# A nanobody against a clostridial toxin-antitoxin protein

An aspartate sat on a helix of the target, an acidic spot among an arginine, two lysines and two phenylalanines. The target was the cytotoxic translational repressor of a toxin-antitoxin stability system from Clostridia, and the binder was a nanobody. Every structure and effect described here came from computational prediction rather than measurement.

Target sequence: MTRRFRSTRKFDKQFKQLTSKTFKQAQKTIEIFMSDPTHPSLRYKKIQGTDNFYEISVNMSIRIIIEITIEASDQINTLYIIGTHDDVFPPK

Starting nanobody: QVQLQESGGGLVQPGSSLRLSCAASGFTFEDHHMAWVRQAPGKGPEWVSSISGEGVVIWYATSVKGRFSISRDNPSKTLYLQMNSLRPEDSAVYYCARALELGEYGRIDYRGQGTQVTVSS

Numbering runs sequentially along each chain, without an antibody scheme. That aspartate, target Asp12, faced the binder's CDR2 loop, while CDR1 reached target Arg9 and CDR3 lay along the target strand carrying Arg4, Phe5 and Arg6. Each trial mutated the incumbent, the best design so far, and was compared with it.

## CDR2 and its neighbours around Asp12

In trial 1, the predicted outcome of G53Y+E54I+V56A for engagement of the target was an improvement. Binder Gly53 had only grazed target Asp12, whereas tyrosine lay against Thr8, Arg9 and Asp12. Binder Ile54 gave up a salt bridge to target Lys16 but covered Asp12, Lys13 and Lys16, and both new residues made backbone hydrogen bonds to Asp12. The smaller binder Ala56 kept contact with target Asp12 and Phe15. Broader coverage of the helix may have outweighed the lost charge pair, and all three mutations were carried forward.

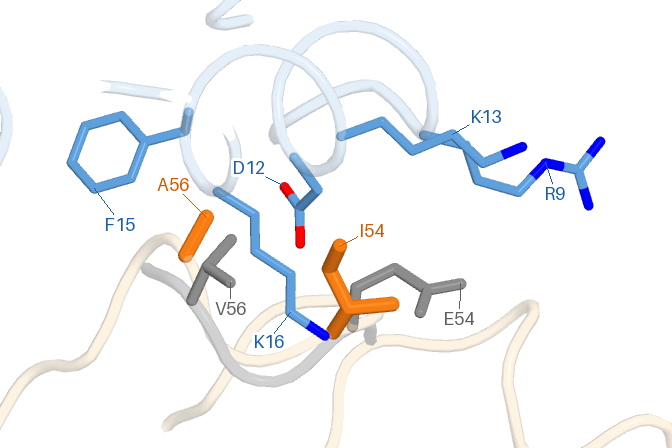
E54I and V56A, with old side chains in gray, new ones in orange, and target Arg9, Asp12, Lys13, Phe15 and Lys16 in blue. Throughout, dashed lines are the polar contacts of just the one model drawn; the text counts only contacts that most of the models share.

When trial 2 introduced S52W+W59M, predicted binding weakened greatly. Binder Ser52 had hydrogen-bonded to target Asp12; tryptophan instead pressed against Ser7, Phe11, Asp12, Phe15 and Leu79. Binder Met59 kept target Met34 but lost Phe5. The nanobody shifted, and its Asp31 lost a salt bridge to target Arg9, suggesting that the large ring fitted only at a cost elsewhere.

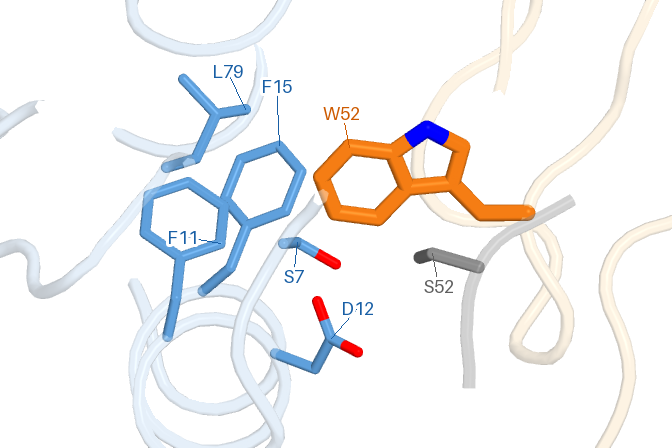
S52W beside target Ser7, Phe11, Asp12, Phe15 and Leu79.

Carrying H33Y+G55W+L100Y in trial 3, the binder was predicted to bind far worse than the incumbent. In CDR1, His33 had rested against target Ser7, while tyrosine met Arg6 and hydrogen-bonded to the Ser7 backbone. Binder Trp55 found no stable partner, and Tyr100, like the leucine before it, only brushed target Arg6. Binder Tyr53 and Ile54 lost helix contacts, perhaps because their loop needed the flexibility of Gly55, although no mutation was isolated.

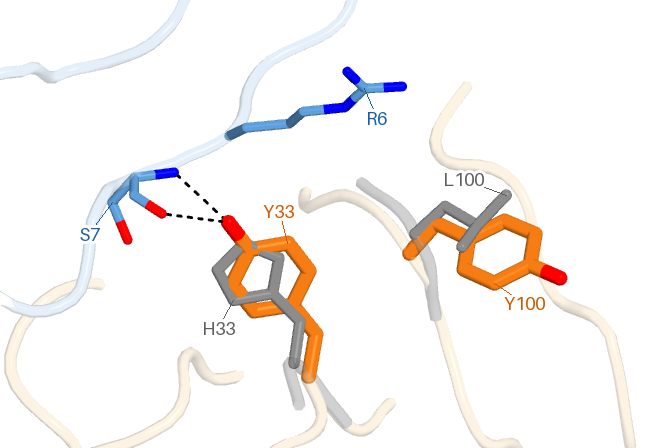
H33Y and L100Y near target Arg6 and Ser7.

In trial 4, W59L seemed to enhance predicted affinity. Binder Trp59 had touched target Phe5 and Met34; leucine kept only Met34, while binder Ala56 gained contact with target Lys16. A compact hydrophobic side chain may have let CDR2 settle more comfortably against the helix. This design became the incumbent.

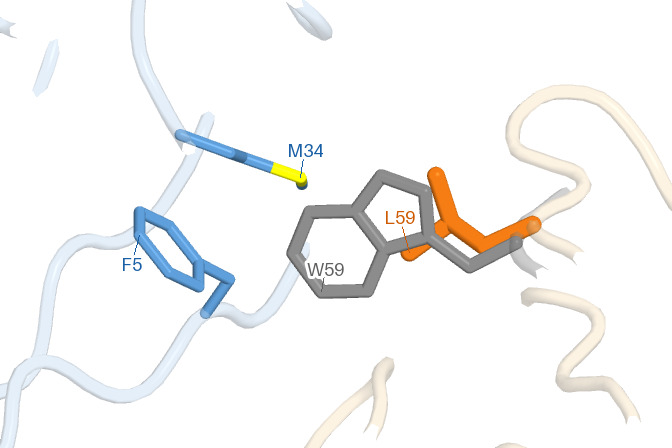
W59L with target Phe5 and Met34.

The computed outcome of S52T+V57I in trial 5 was essentially no change. Binder Thr52 preserved serine's hydroxyl and its hydrogen bond to target Asp12, and binder Ile57 added target Ile30 to valine's contact with Phe11. These conservative mutations appeared tolerated together, but were not kept.

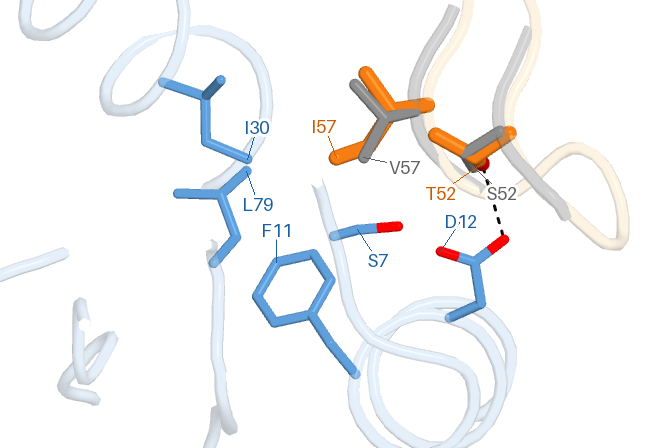
S52T and V57I among target Ser7, Phe11, Asp12, Ile30 and Leu79.

## The Arg4 strand and the adjoining helix

With Y105G introduced in trial 6, predicted binding stayed about the same. This CDR3 position lost its contact with target Thr2 but retained its backbone hydrogen bond to Arg4, which required no side chain. The ring therefore seemed to contribute little, and the incumbent stood.

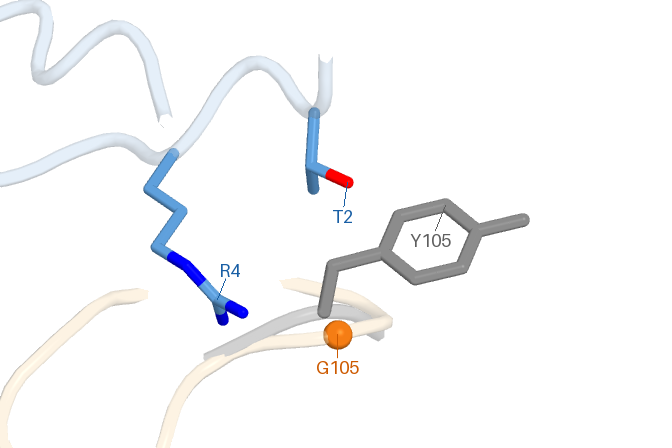
Y105G beside target Thr2 and Arg4.

Carrying A56K in trial 7, the binder was expected to bind much worse. Alanine had nestled against target Asp12, Phe15 and Lys16. Lysine kept the latter two but lost Asp12 instead of pairing with it. A long, positive side chain probably suited neither the limited space nor the nearby charge of target Lys16.

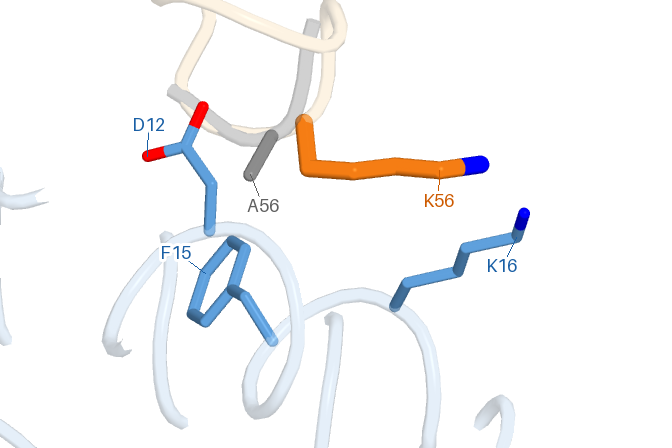
A56K with target Asp12, Phe15 and Lys16.

In trial 8, Y53K seemed to diminish modelled affinity sharply. Binder Tyr53 had covered target Thr8, Arg9 and Asp12, whereas lysine merely skimmed Ser7 and Asp12 and lost the backbone hydrogen bond. A flexible, charged chain apparently could not replace the broad face of a ring.

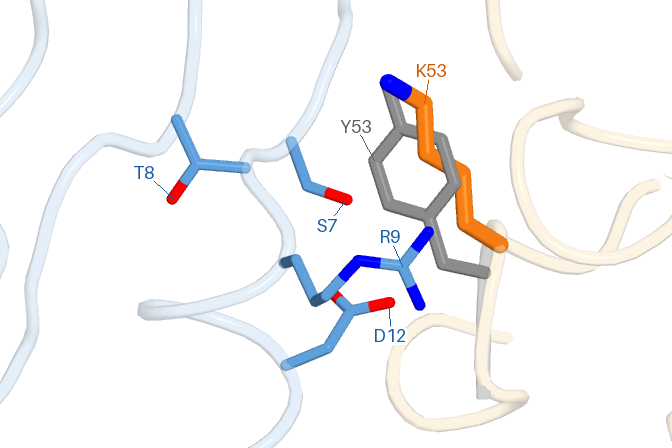
Y53K near target Ser7, Thr8, Arg9 and Asp12.

The predicted outcome of H33W+E101A+L102G in trial 9 was a large loss. In the incumbent, binder His33 touched target Ser7, binder Glu101 formed a salt bridge with target Arg6, and binder Leu102 shared a backbone hydrogen bond with target Phe5. The variant could not be placed reliably on the target, so there were no trustworthy new contacts to explain the loss or assign it to one mutation.

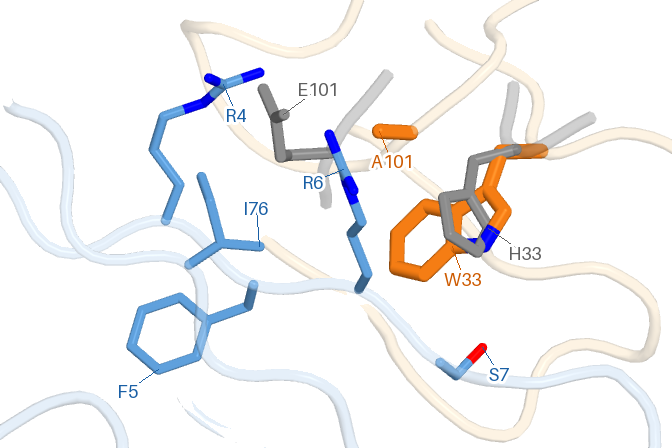
E101A and H33W with target Arg4, Phe5, Arg6, Ser7 and Ile76.

When trial 10 introduced R107Y, predicted binding weakened. Binder Arg107 had sat close to the like charges of target Arg4 and Arg6, but also formed a salt bridge with Glu71. Tyrosine kept only the contact with Arg4. Binder Glu101 gained a salt bridge to that arginine, while binder Tyr105 lost its backbone bond to it. Relieving repulsion apparently did not repay the lost interactions.

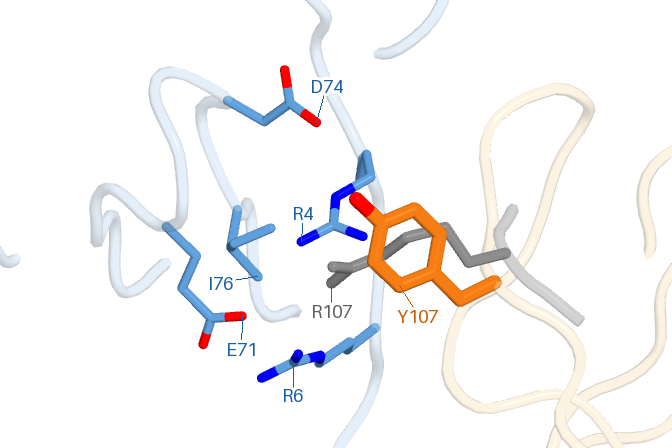
R107Y among target Arg4, Arg6, Glu71, Asp74 and Ile76.

Carrying Y53G+A56V in trial 11, the binder was predicted to bind far worse than the incumbent. Both mutations restored starting residues. Binder Val56 touched the same residues as alanine, but Gly53 surrendered the ring's contacts, and neighbouring Ile54 lost its backbone bond to target Asp12 and its contact with Lys13. Together with trial 8, this pointed to the ring's importance, without excluding a cost from valine.

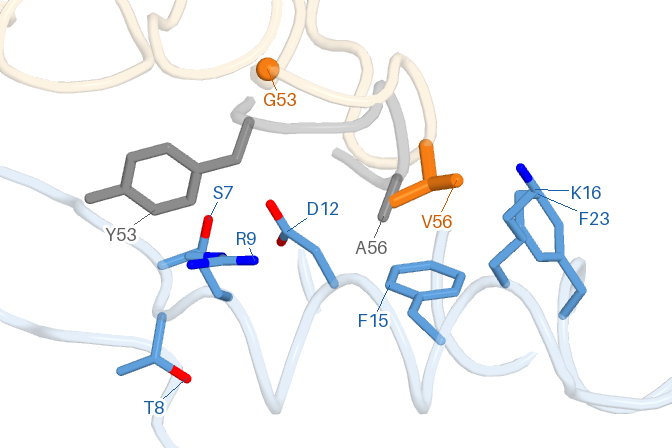
Y53G and A56V beside target Thr8, Arg9, Asp12, Phe15 and Lys16.

In trial 12, E101D seemed to leave predicted affinity intact. The shorter acid lost contact with target Phe5 but formed salt bridges with both Arg4 and Arg6, where glutamate had paired only with Arg6. Binder Tyr105 again lost its backbone bond. Gains and losses may have cancelled, and the incumbent kept Glu101.

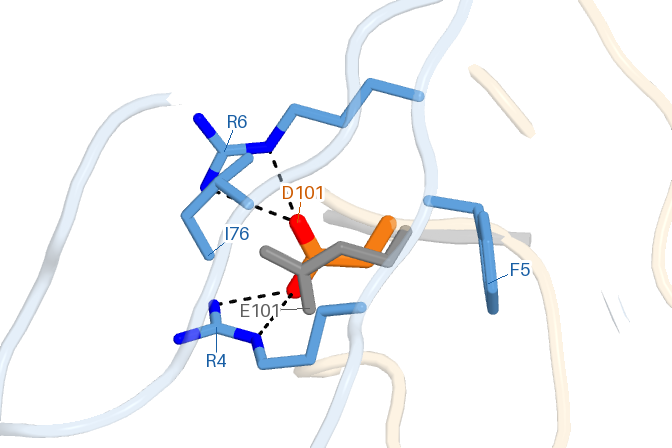
E101D with target Arg4, Phe5, Arg6 and Ile76.

The computed outcome of S52R+I54Y+E101N in trial 13 was a steep loss. These mutations removed the hydroxyl bonded to target Asp12, enlarged the residue over Lys13 and Lys16, and neutralised the partner of Arg6. No dependable binding arrangement emerged, so disruption of both CDR2 and CDR3 was only a plausible explanation.

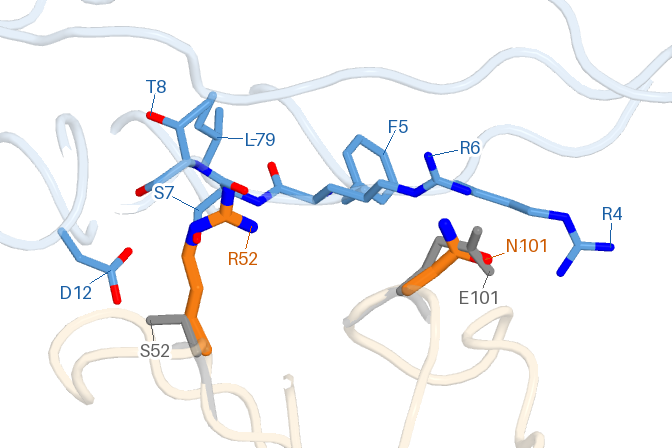
E101N and S52R, laid onto the earlier design's pose, with target Arg4, Phe5, Arg6, Ser7 and Asp12.

## The loops around Arg6, Ser7 and Arg9

When trial 14 introduced E30D+H33F, predicted binding improved. Binder Asp30 kept glutamate's backbone hydrogen bond to target Arg9, while binder Phe33 extended histidine's contact with target Ser7 to Arg6. Aromatic rings can lie favourably along arginine, but neither mutation was tested alone. Tyrosine and tryptophan at this position had appeared only in poorly performing combinations, leaving their own effects unknown. Both CDR1 mutations joined the incumbent.

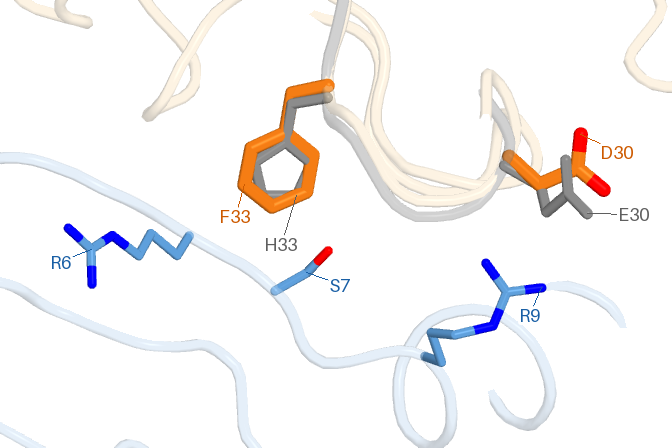
E30D and H33F beside target Arg6, Ser7 and Arg9.

Carrying R107D in trial 15, the binder was expected to bind much worse. Aspartate formed a salt bridge with target Arg4 but lost the one with Glu71. Backbone bonds from binder Ile58 to target Gln27 and from binder Tyr105 to target Arg4 also disappeared. As in trial 10, reaching Glu71 seemed to matter more than accommodating the nearby arginines.

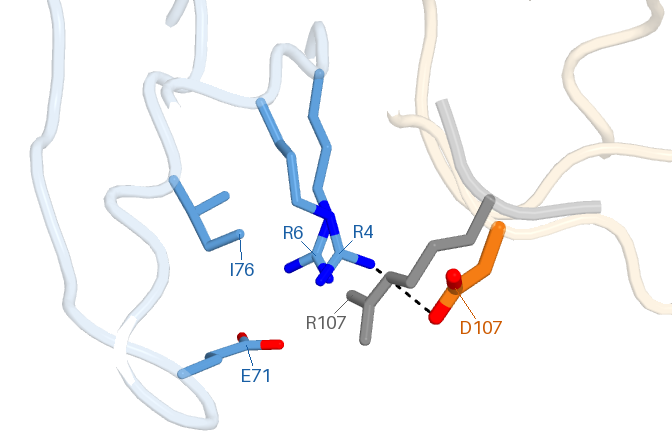
R107D among target Arg4, Arg6, Glu71 and Ile76.

In trial 16, Y53W seemed to leave modelled affinity unchanged. Tryptophan preserved tyrosine's contacts with target Thr8, Arg9 and Asp12 and added hydrogen bonding to Ser7. New hydrogen bonds often just replace bonds to water, which may explain the lack of gain. The incumbent retained Tyr53.

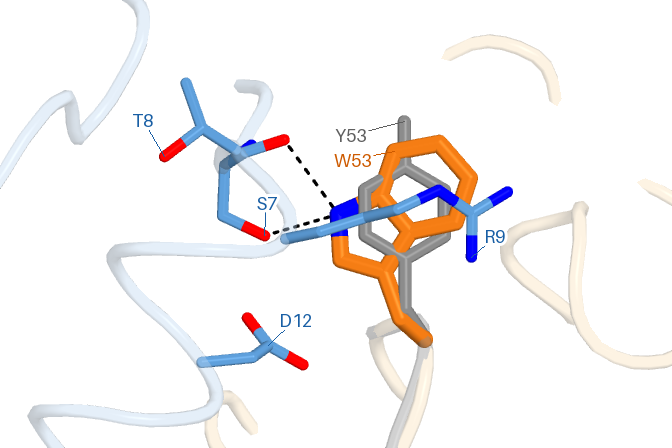
Y53W with target Ser7, Thr8, Arg9 and Asp12.

## Gln27 and the Arg4 strand

The predicted outcome of I58L+L100E in trial 17 was a loss. Binder Leu58 lost isoleucine's backbone bond to target Gln27, and binder Glu100 still only grazed target Arg6, forming no salt bridge. At target Arg4, binder Glu101 gained a salt bridge and binder Tyr105 lost its backbone bond. The missing backbone bonds may have accounted for the decline.

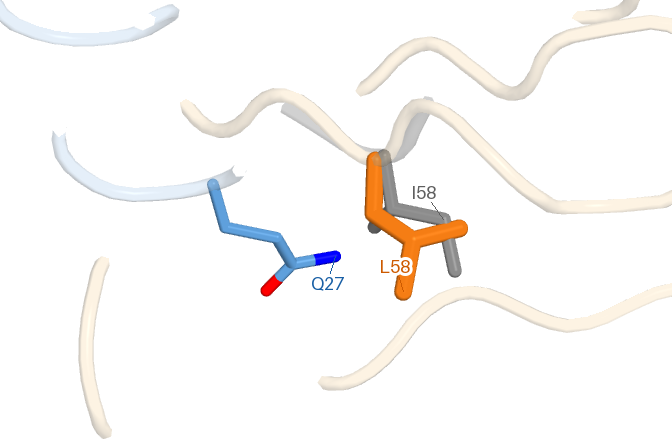
I58L beside target Gln27.

When trial 18 introduced Y53F+R107Y, predicted binding weakened. Binder Phe53 reproduced tyrosine's contacts, but binder Tyr107 lost the salt bridge to target Glu71, and the backbone bonds to target Gln27 and Arg4 vanished. Since R107Y alone had been unfavourable, it was the likelier cause.

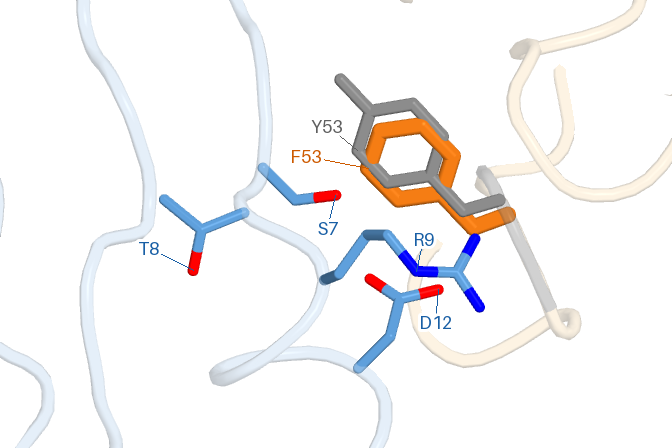
Y53F near target Ser7, Thr8, Arg9 and Asp12.

## The whole interface

The best design was the incumbent from trial 14, carrying E30D+H33F+G53Y+E54I+V56A+W59L. It was predicted to bind far better than the starting nanobody, with a confidently modelled interface.

Final nanobody: QVQLQESGGGLVQPGSSLRLSCAASGFTFDDHFMAWVRQAPGKGPEWVSSISYIGAVILYATSVKGRFSISRDNPSKTLYLQMNSLRPEDSAVYYCARALELGEYGRIDYRGQGTQVTVSS

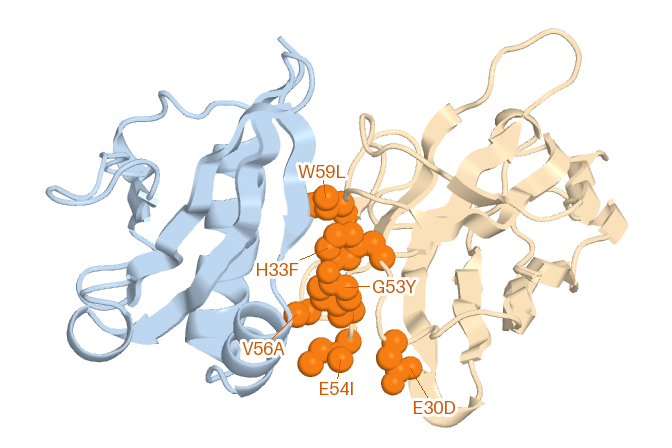
The whole final complex, with the target pale blue, the binder pale orange and side chains that differ from the start as orange spheres.

Around target Asp12, the predictions favoured a binder with a small hydroxyl side chain at position 52, an aromatic ring at 53 and a small residue at 56. Binder Ile54, Asp30 and Phe33 belonged to favourable combinations, though their separate contributions were unresolved. Against target Met34, leucine was preferred to tryptophan at binder position 59.

Along the target strand, either acid served at binder position 101, facing target Arg6, and arginine was favoured at 107, reaching target Glu71. The best design also kept backbone hydrogen bonds from binder positions 58, 102 and 105, although the ring at 105 appeared dispensable. The predictions argued against lysine at 53 or 56, against giving up the Glu71 salt bridge and, less certainly because other mutations came with them, against bulky residues at 52 or 55.